Engineer: The surface our antibody covers is a patch of strands and loops, with a short helical stretch at one edge. It mixes greasy side chains, acidic groups and an exposed tryptophan. The target is a PilZ domain-containing protein from Sphingomonadaceae, and the binder is an Fv, VH plus VL. Residues are numbered sequentially along each chain.

Target sequence: MATASYGLTEQVAAAERRRAERREVALDTLMADREGRTFAVRILNLSGAGFMAQSEWPLCERAPVRVDIPTIGWLRAEIVWVLGDRVGGNFREPIDAEAFATFVKVFGEHPRG
Starting design, the first baseline: VH: QVQLVQSGAEVKKPGASVKVSCKASGYNIIRNSFHWVRQAPGQRPEWMGWIVAYSGTTKYSQKFQDRVNLTRDTSASTVFMELINLRFEDTAIYYCIRPFSYDPWGQGTLVTVSS VL: EIVLTQSPLSLPVTLGQPASISCRSSQDLTASNGVTYLNWFQQRPGQSPRRLIYKASNRASGVPDRFSGSGSGTDFTLRISRVEAEDIGVYYCMQNLQEPLTFGQGTRLEIK

Backbone model:
Amino acid sequence: MATASYGLTEQVAAAERRRAERREVALDTLMADREGRTFAVRILNLSGAGFMAQSEWPLCERAPVRVDIPTIGWLRAEIVWVLGDRVGGNFREPIDAEAFATFVKVFGEHPRG
Amino acid sequence: QVQLVQSGAEVKKPGASVKVSCKASGYNIIRNSFHWVRQAPGQRPEWMGWIVAYSGTTKYSQKFQDRVNLTRDTSASTVFMELINLRFEDTAIYYCIRPFSYDPWGQGTLVTVSS
Amino acid sequence: EIVLTQSPLSLPVTLGQPASISCRSSQDLTASNGVTYLNWFQQRPGQSPRRLIYKASNRASGVPDRFSGSGSGTDFTLRISRVEAEDIGVYYCMQNLQEPLTFGQGTRLEIK
């Protein structure tokens, strides 16, 4: 049930931002830390605003990183949480909507072809 | 489930090269990365390097960096490990491995270097 | 490079009895995030290794609960509470804190 704290248009916009299209992708790519050390990560899901990934290499909350998102390129991000082998991160700048849509067509769990 | 199927055993002479393939069944490898490890008889496994299939980006163990080359063929859903200038001590079982969980390992490819 | 030293290298056991395998690291395997990057693998005769334990103490999926891992810092133990016939094989510790990834020498578990 949507909250009543916003007008209808604001409620829809807020819901869309919270539902900012997280796509399940299961994609191995590269991440780099502040020192430029590059390592593999598995992106489990991704939205224009952020991602969840699996990492075997140590990452800490608040760590600045760069993530190579296929078809888009290297994006700056910050690690927000770490739980076991899972990490969550936010992109410093949201991914352009057209670029994200292109990525999803190629790499989404349910690609159209 | 993902399975990693490797090419068959090979016998090589010193100074030759070998190229071991590792095929991921059931999907396109472009989404995946792979470690390569070898295990000589009676010895501990040794890490050789990794490859990220979409970009072809690799990283090699310093021990092997001058002799190992990891490549992929995304259209054939296959990754490859090539080791050049083979020596007797390169006799080992070579494994491709899914990263992160380090499971599964391929079934292994025995490479025997013999004169 | 991080060196892992296992003991014993050969471990004869009686079926139904416990077994313990030690792994010592040349460096602390705990990263600044508080996670310990130590794994245990089992390699049965003629088979590829399979992962038993990750992050020092977590059992991998499908691994029987008679297997447990403990330890921190530089000293780690794999314990089998009651050895069964299918547990025969070689056990390796592995660290993935930093490259190169490194393994212990292995411990061969044998039935007396």
């Amino acid at each position: 049930m949507a909250t009543a704290s916003y007008g209808l248009t604001e409620q829809v916009a807020a819901a869309e931002r919270r539902r900012a299209e997280r796509r399940e992708v299961a994609l191995d790519t590269l991440m780099a830390d502040r020192e430029g050390r590059t390592f593999a990560v598995r992106i489990l899901n991704l939205s224009g605003a952020g991602f969840m990934a699996q990492s075997e290499w140590p990452l800490c909350e608040r760590a600045p990183v760069r993530v190579d998102i296929p078809t888009i390129g290297w994006l700056r991000a910050e690690i927000v949480w770490v739980l076991g082998d899972r990490v969550g991160g936010n992109f410093r700048e949201p991914i352009d909507a057209e670029a994200f849509a292109t990525f999803v067509k190629v790499f989404g769990e349910h690609p159209r072809g | 489930q993902v399975q990693l199927v490797q090419s068959g055993a090979e016998v090589k002479k010193p100074g030759a090269s070998v190229k071991v393939s590792c095929k991921a069944s059931g999907y396109n490898i472009i989404r995946n990365s792979f470690h390569w490890v070898r295990q000589a008889p009676g010895q501990r496994p040794e890490w050789m390097g990794w490859i990220v299939a979409y970009s072809g980006t690799t990283k090699y163990s310093q021990k092997f960096q001058d002799r190992v080359n990891l490549t992929r063929d995304t259209s054939a859903s296959t990754v490859f490990m090539e080791l050049i200038n083979l020596r007797f001590e390169d006799t080992a079982i070579y494994y491709c491995i899914r990263p992160f969980s380090y499971d599964p390992w391929g079934q292994g490819t025995l490479v025997t270097v013999s004169s | 490079e991080i060196v892992l030293t296992q003991s014993p290298l050969s471990l004869p056991v009686t079926l139904g009895q416990p077994a313990s395998i030690s792994c010592r690291s040349s460096q602390d395997l705990t990263a600044s995030n508080g996670v310990t990057y130590l794994n245990w693998f089992q390699q049965r005769p003629g088979q590829s290794p399979r992962r038993l334990i990750y992050k020092a103490s977590n059992r991998a999926s499908g691994v029987p609960d008679r297997f447990s891992g403990s330890g921190s810092g530089t000293d780690f133990t794999l314990r089998i509470s009651r050895v069964e016939a299918e547990d025969i094989g070689v056990y390796y510790c592995m660290q993935n804190l930093q490259e190169p990834l490194t393994f212990g020498q292995g411990t061969r578990l044998e039935i007396k």

Analyst: One caution applies throughout: both the structures and the outcomes are computed from models of the interface, not measured. Whether any of these designs really binds is unknown.

Engineer: Start with Phe100 in CDR-H3 of VH. What does F100L do?

Analyst: Predicted binding is far weaker, so the baseline stays. Phe100 packs across the target's Asp28, Ala40, Val41, Arg42, Gln54, Ser55 and Glu56. Leu100 keeps only Arg42 and Glu56, plus a hydrogen bond from its own backbone to Glu56. Probably the smaller, non-aromatic side chain cannot cover so broad a patch.

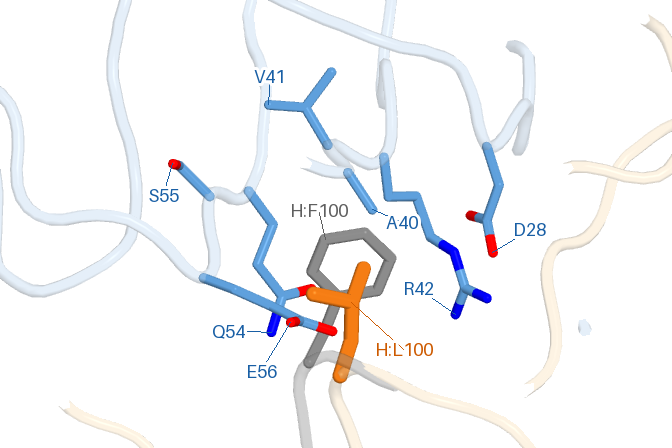
Close-up of VH F100L (old side chain gray, new one orange, target residues blue) with the target's Asp28, Ala40, Val41, Arg42, Gln54, Ser55 and Glu56. Dashes in these pictures mark polar contacts in a single prediction; the description keeps to bonds found in a majority of the models.

Engineer: Over to VL, where Tyr37 sits in CDR-L1. What about Y37A?

Analyst: This design underperforms the baseline in silico and is not kept. Tyr37 packs on the target's Glu56 and Pro58; Ala37 makes no lasting contact. VL Asn33 picks up some packing on Pro58, which evidently doesn't compensate. The likely reason is size: alanine is too small to replace the ring.

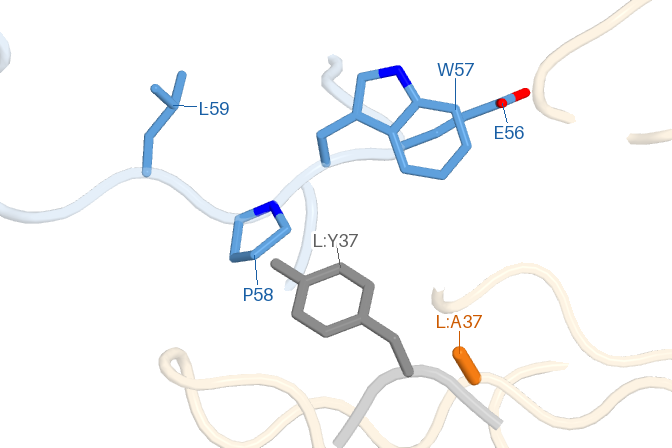
Close-up of VL Y37A with the target's Glu56, Trp57, Pro58 and Leu59.

Engineer: Ser33 in CDR-H1 of VH faces the target's Asp28. Does S33Q, a longer polar side chain, suit that spot?

Analyst: The modelled interface deteriorates, and the baseline is unchanged. Ser33 hydrogen-bonds Asp28 through both its backbone and its side chain. Gln33 retains the backbone bond and adds packing on Ala40, but loses the side-chain bond. VH Arg31 also loses its bond to the backbone of Val25. The extra length seems a poor trade for serine's compact polar contact.

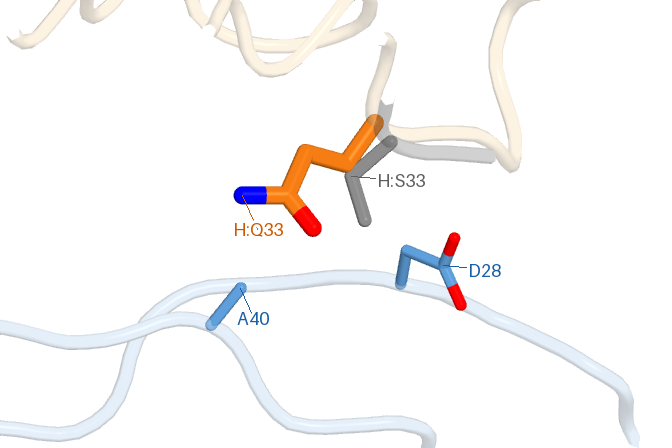
Close-up of VH S33Q with the target's Asp28 and Ala40.

Engineer: Leu101 in CDR-L3 of VL rests on the target's Trp57. How does L101I fare?

Analyst: Predicted binding is essentially unchanged, so the replacement isn't carried forward. Leu101's packing on Trp57 disappears in the model, and Ile101 finds no steady partner. That contact may contribute little; the two side chains are equally greasy and similar in size.

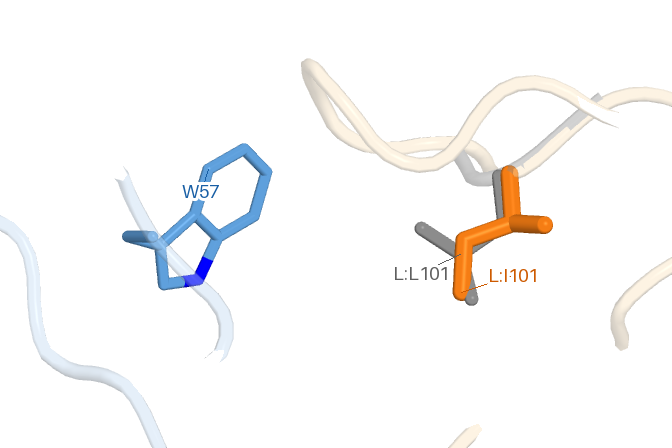
Close-up of VL L101I with the target's Trp57.

Engineer: Val52 in CDR-H2 of VH packs on the target's Thr29 and Leu30. Would V52Y gain from a ring and a hydroxyl?

Analyst: It underperforms by a wide margin in silico, and valine stays in the baseline. Yet the contacts look richer: Tyr52 still packs on Thr29 and Leu30, adds Asp28, and hydrogen-bonds Thr29 and the backbone of Asp28. Contacts alone therefore don't explain the drop. Tyrosine's bulk may strain a place that suits valine, but that is a guess.

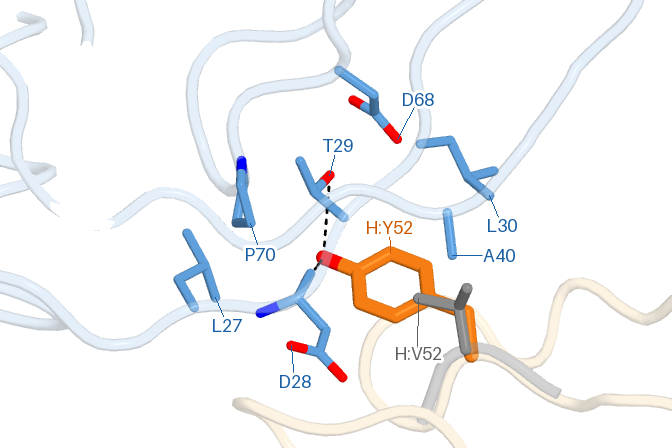
Close-up of VH V52Y with the target's Leu27, Asp28, Thr29, Leu30, Ala40, Asp68 and Pro70.

Engineer: Back in CDR-L3, VL Glu99 also packs on Trp57. What if it becomes tryptophan, E99W?

Analyst: The design performs about level with the baseline, which stays as it is. Trp99 leaves Trp57 and packs on the target's Ala40 instead. Elsewhere, VH Lys59 gains a hydrogen bond to Thr38, while VH Val52 loses Leu30 and VL Tyr37 loses Pro58. These gains and losses may roughly cancel.

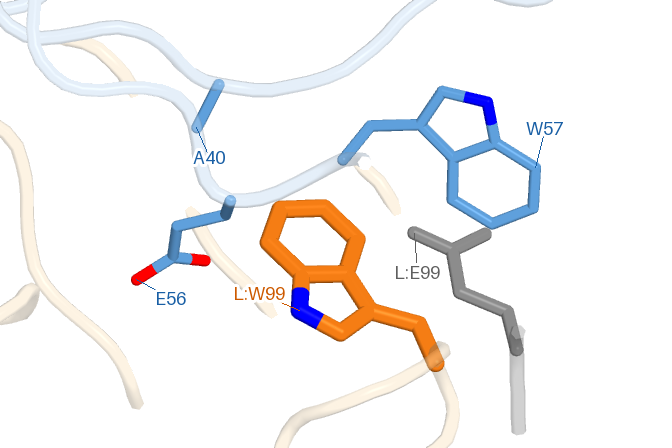
Close-up of VL E99W with the target's Ala40, Glu56 and Trp57.

Engineer: And E99Q at the same position, nearly the same shape without the charge?

Analyst: Here predicted binding is weaker, and Glu99 remains. Gln99 has no steady contact with the target, and VH Arg31 loses its bond to the backbone of Val25. VH Trp50 does gain packing on Ala40. Compared with Trp99, which finds another surface to pack on, Gln99 offers no replacement for the lost contact, a plausible reason for the difference.

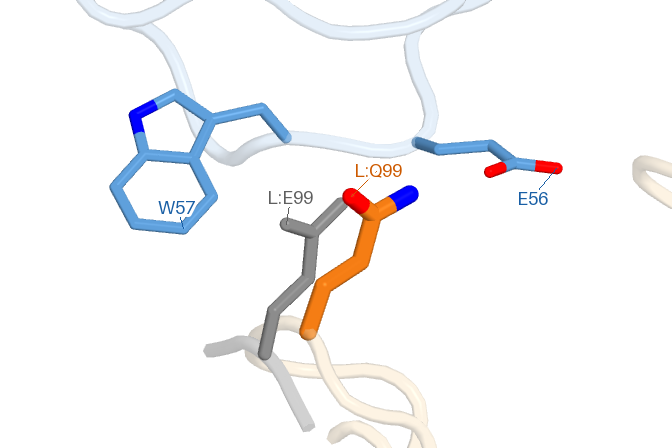
Close-up of VL E99Q with the target's Glu56 and Trp57.

Engineer: Ser55 in CDR-H2 of VH only grazes the target's Leu30. What does S55R do with that space?

Analyst: The modelled interface improves, so this design becomes the new baseline. Arg55 packs on Leu30 and forms a salt bridge with the target's Asp68. The bond from VH Arg31 to the backbone of Val25 is lost along the way. Opposite charges meeting where serine did little is the likely source of the gain.

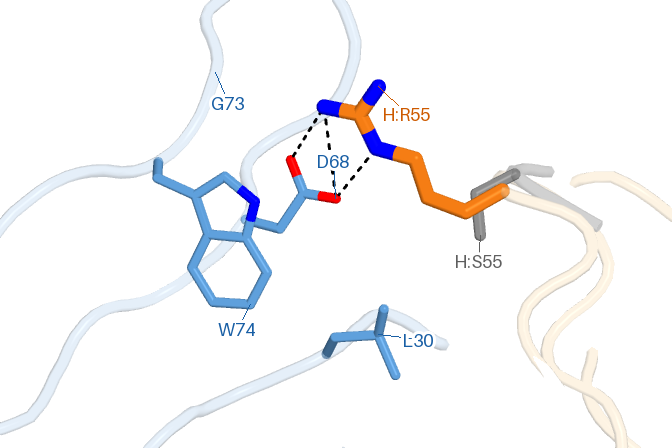
Close-up of VH S55R with the target's Leu30, Asp68, Gly73 and Trp74.

Engineer: With Arg55 in place, consider VH Pro99 in CDR-H3, which makes only slight contact with the target's Asp28 and Arg42. What about P99Y?

Analyst: It outperforms the baseline in silico and replaces it. Tyr99 packs on Ala40 and Glu56 and hydrogen-bonds Trp57. Nearby, the backbone of VH Ser101 and the side chain of VL Asn96 both gain bonds to Glu56, while VH Phe100 gives up Ser55. An aromatic ring with a hydroxyl plausibly suits this mix of greasy and polar groups better than proline.

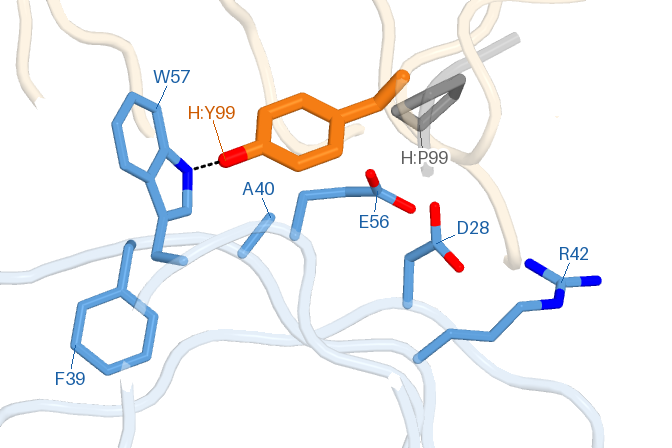
Close-up of VH P99Y with the target's Asp28, Phe39, Ala40, Arg42, Glu56 and Trp57.

Engineer: Now a pair in VH: S33Y + Y54F. Tyr54, in CDR-H2, currently packs on the target's Pro70 and Phe107 and hydrogen-bonds the backbone of Thr71.

Analyst: Predicted binding is much weaker, and neither replacement is kept. Tyr33 trades both Asp28 hydrogen bonds for packing on Thr29 and Leu30. Phe54 keeps Pro70 and Phe107 and packs on Thr71, but has no hydroxyl to bond with. The whole binder also shifts in the model. Losing polar contacts probably hurts, though the pair can't show which replacement matters more.

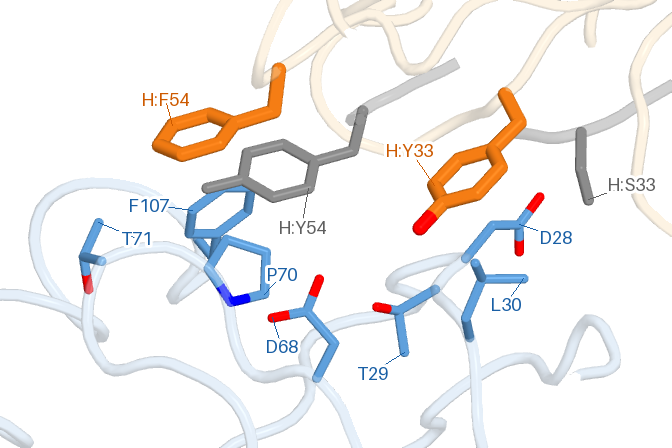
Close-up of VH S33Y + Y54F with the target's Asp28, Thr29, Leu30, Asp68, Pro70, Thr71 and Phe107.

Engineer: The same two positions with small polar side chains, then: S33D + Y54N?

Analyst: This design also falls far below the baseline in silico, which stands. The model gives no reliable placement for either new side chain, so there are no contacts to interpret. Asp33 would bring a negative charge towards the target's Asp28, a possible source of repulsion, but the two effects can't be separated.

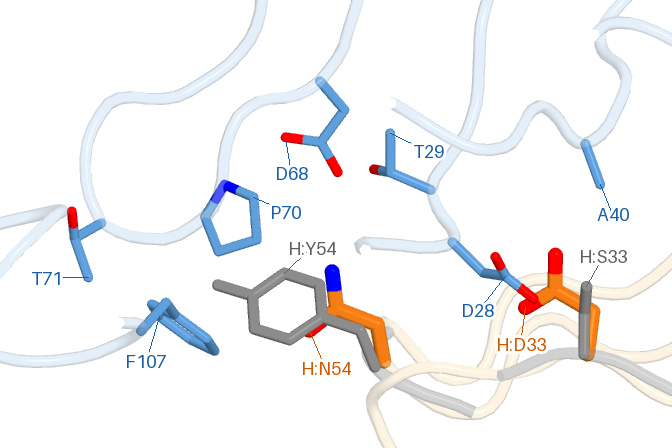
Close-up of VH S33D + Y54N with the target's Asp28, Thr29, Ala40, Asp68, Pro70, Thr71 and Phe107.

Engineer: Thr57, in CDR-H2 of VH, packs on the target's Leu30. Is T57S a loss?

Analyst: No real change is predicted, and threonine stays. Ser57 only brushes Leu30, while VH Arg55 adds packing on Asp68. The methyl group removed is small, which fits so muted an effect.

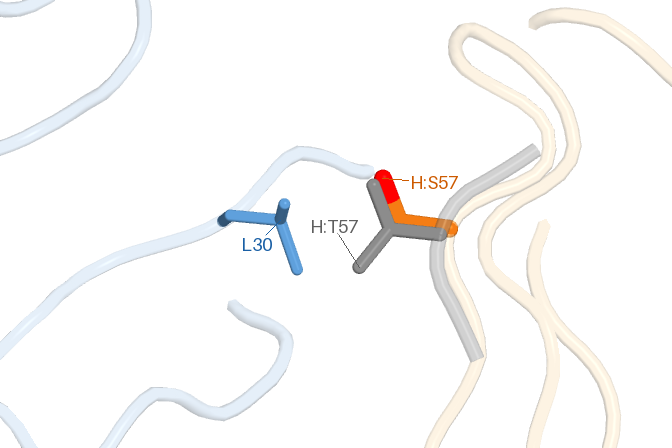
Close-up of VH T57S with the target's Leu30.

Engineer: VL Leu97, in CDR-L3, lies near the target's Trp57 and Pro58. Could L97Y reach them better?

Analyst: Predicted binding holds steady, so the baseline keeps leucine. Both side chains make only marginal contact with Trp57 and Pro58. The added ring apparently finds nothing new to hold.

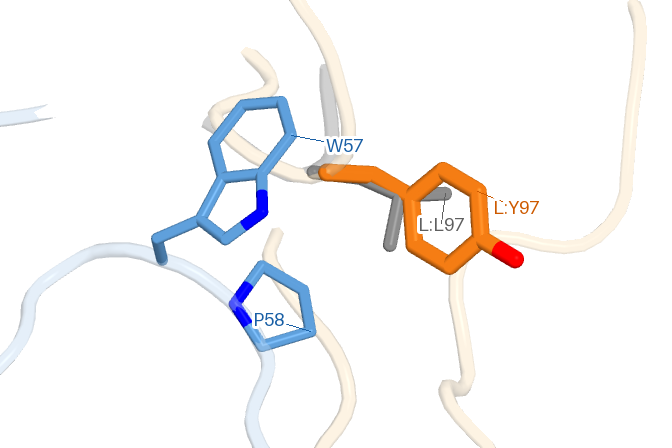
Close-up of VL L97Y with the target's Trp57 and Pro58.

Engineer: Next, a pair across the chains: F100T in VH + N96D in VL. Asn96 sits in CDR-L3 and bonds the backbone of the target's Glu56.

Analyst: The result is level with the baseline, and neither replacement is adopted. Thr100 gives up most of phenylalanine's packing, keeping Arg42 and Gln54 and gaining a hydrogen bond to Asp28. Asp96 loses its bond and sits near Glu56, a like charge. VH Ser101 gains a bond to Gln54, and VH Tyr102 packs on Glu56. These may compensate, but the contacts don't clearly explain the tie, nor can the pair be untangled.

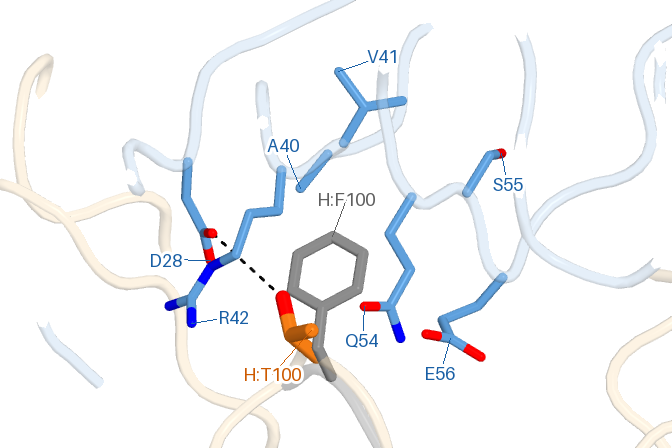
Close-up of VH F100T with the target's Asp28, Ala40, Val41, Arg42, Gln54, Ser55 and Glu56.

Engineer: What about Q98E, also in CDR-L3 of VL, which adds a negative charge close to Trp57?

Analyst: The modelled interface is no better or worse, and Gln98 stays. Either side chain merely skims Trp57, so the charge probably has little to act on.

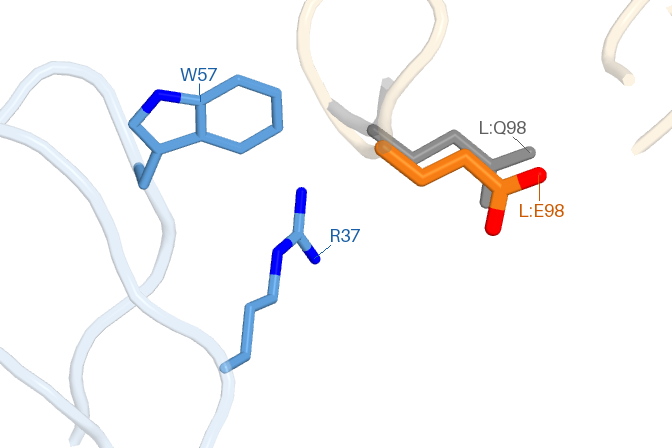
Close-up of VL Q98E with the target's Arg37 and Trp57.

Engineer: Then Y54L in VH + K55R in VL. Lys55, in CDR-L2, has only light contact with the target's Gly84 and Asp85.

Analyst: Predicted binding is stronger, and both replacements enter the baseline. Leu54 loses tyrosine's bond to the backbone of Thr71, but keeps Pro70 and Phe107 and adds Thr29. VL Arg55 packs on Gly84. A greasy side chain plausibly suits the greasy part of this surface, though the gain belongs to the pair.

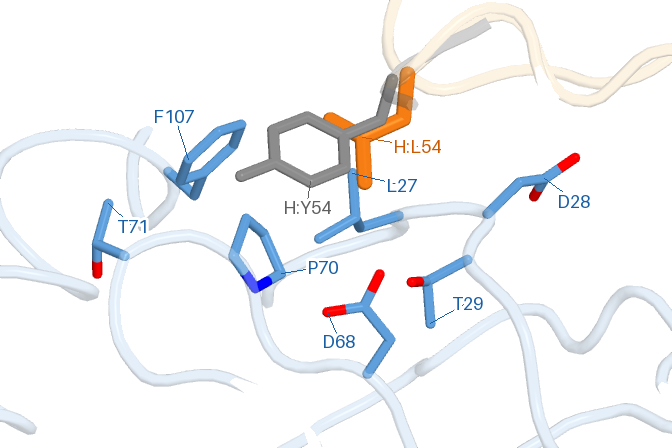
Close-up of VH Y54L with the target's Leu27, Asp28, Thr29, Asp68, Pro70, Thr71 and Phe107.

Engineer: Which design is the best overall, and how far has it come?

Analyst: It is this latest baseline, carrying S55R, P99Y and Y54L in VH and K55R in VL. Its predicted binding is far stronger than the starting design's, and its modelled interface is confident.

Final design: VH: QVQLVQSGAEVKKPGASVKVSCKASGYNIIRNSFHWVRQAPGQRPEWMGWIVALRGTTKYSQKFQDRVNLTRDTSASTVFMELINLRFEDTAIYYCIRYFSYDPWGQGTLVTVSS VL: EIVLTQSPLSLPVTLGQPASISCRSSQDLTASNGVTYLNWFQQRPGQSPRRLIYRASNRASGVPDRFSGSGSGTDFTLRISRVEAEDIGVYYCMQNLQEPLTFGQGTRLEIK

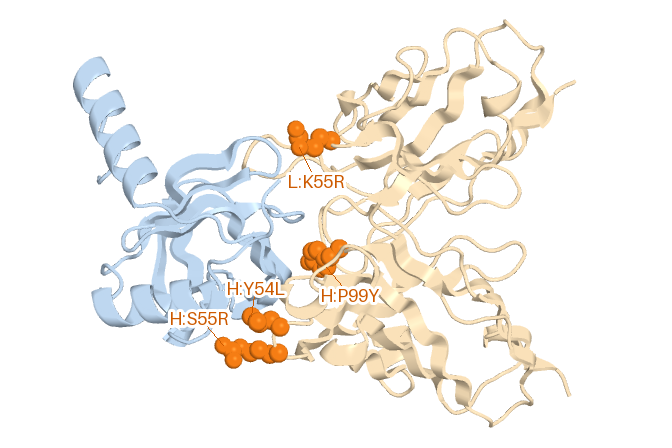
The whole final complex, target pale blue and binder pale orange, with the side chains that differ from the start as orange spheres.

Engineer: So what does this target want from a binder?

Analyst: The predictions favor a VH-centred interface with VL support. At VH 33, they favor a small, uncharged hydrogen-bonder facing Asp28: glutamine does worse alone, and tyrosine and aspartate fail in pairs. At VH 52, keep compact valine rather than tyrosine. At VH 55, arginine pairs well with Asp68, and at VH 99, tyrosine suits Ala40, Glu56 and Trp57.

VH 54 appears to accept leucine against Pro70 and Phe107, but every replacement there comes in a pair. At VH 100, broad phenylalanine is far better than leucine in the starting design, yet threonine ties later alongside VL N96D, so the need for an aromatic isn't absolute.

On VL, position 37 favors a large ring over alanine. Position 99 favors glutamate over glutamine, while tryptophan is tolerated. VL 97, 98 and 101 look forgiving of the replacements tried, as does VH 57. Avoid trading a snug polar contact for bulk, and don't judge a design by its number of contacts: V52Y gains several and still falls far behind.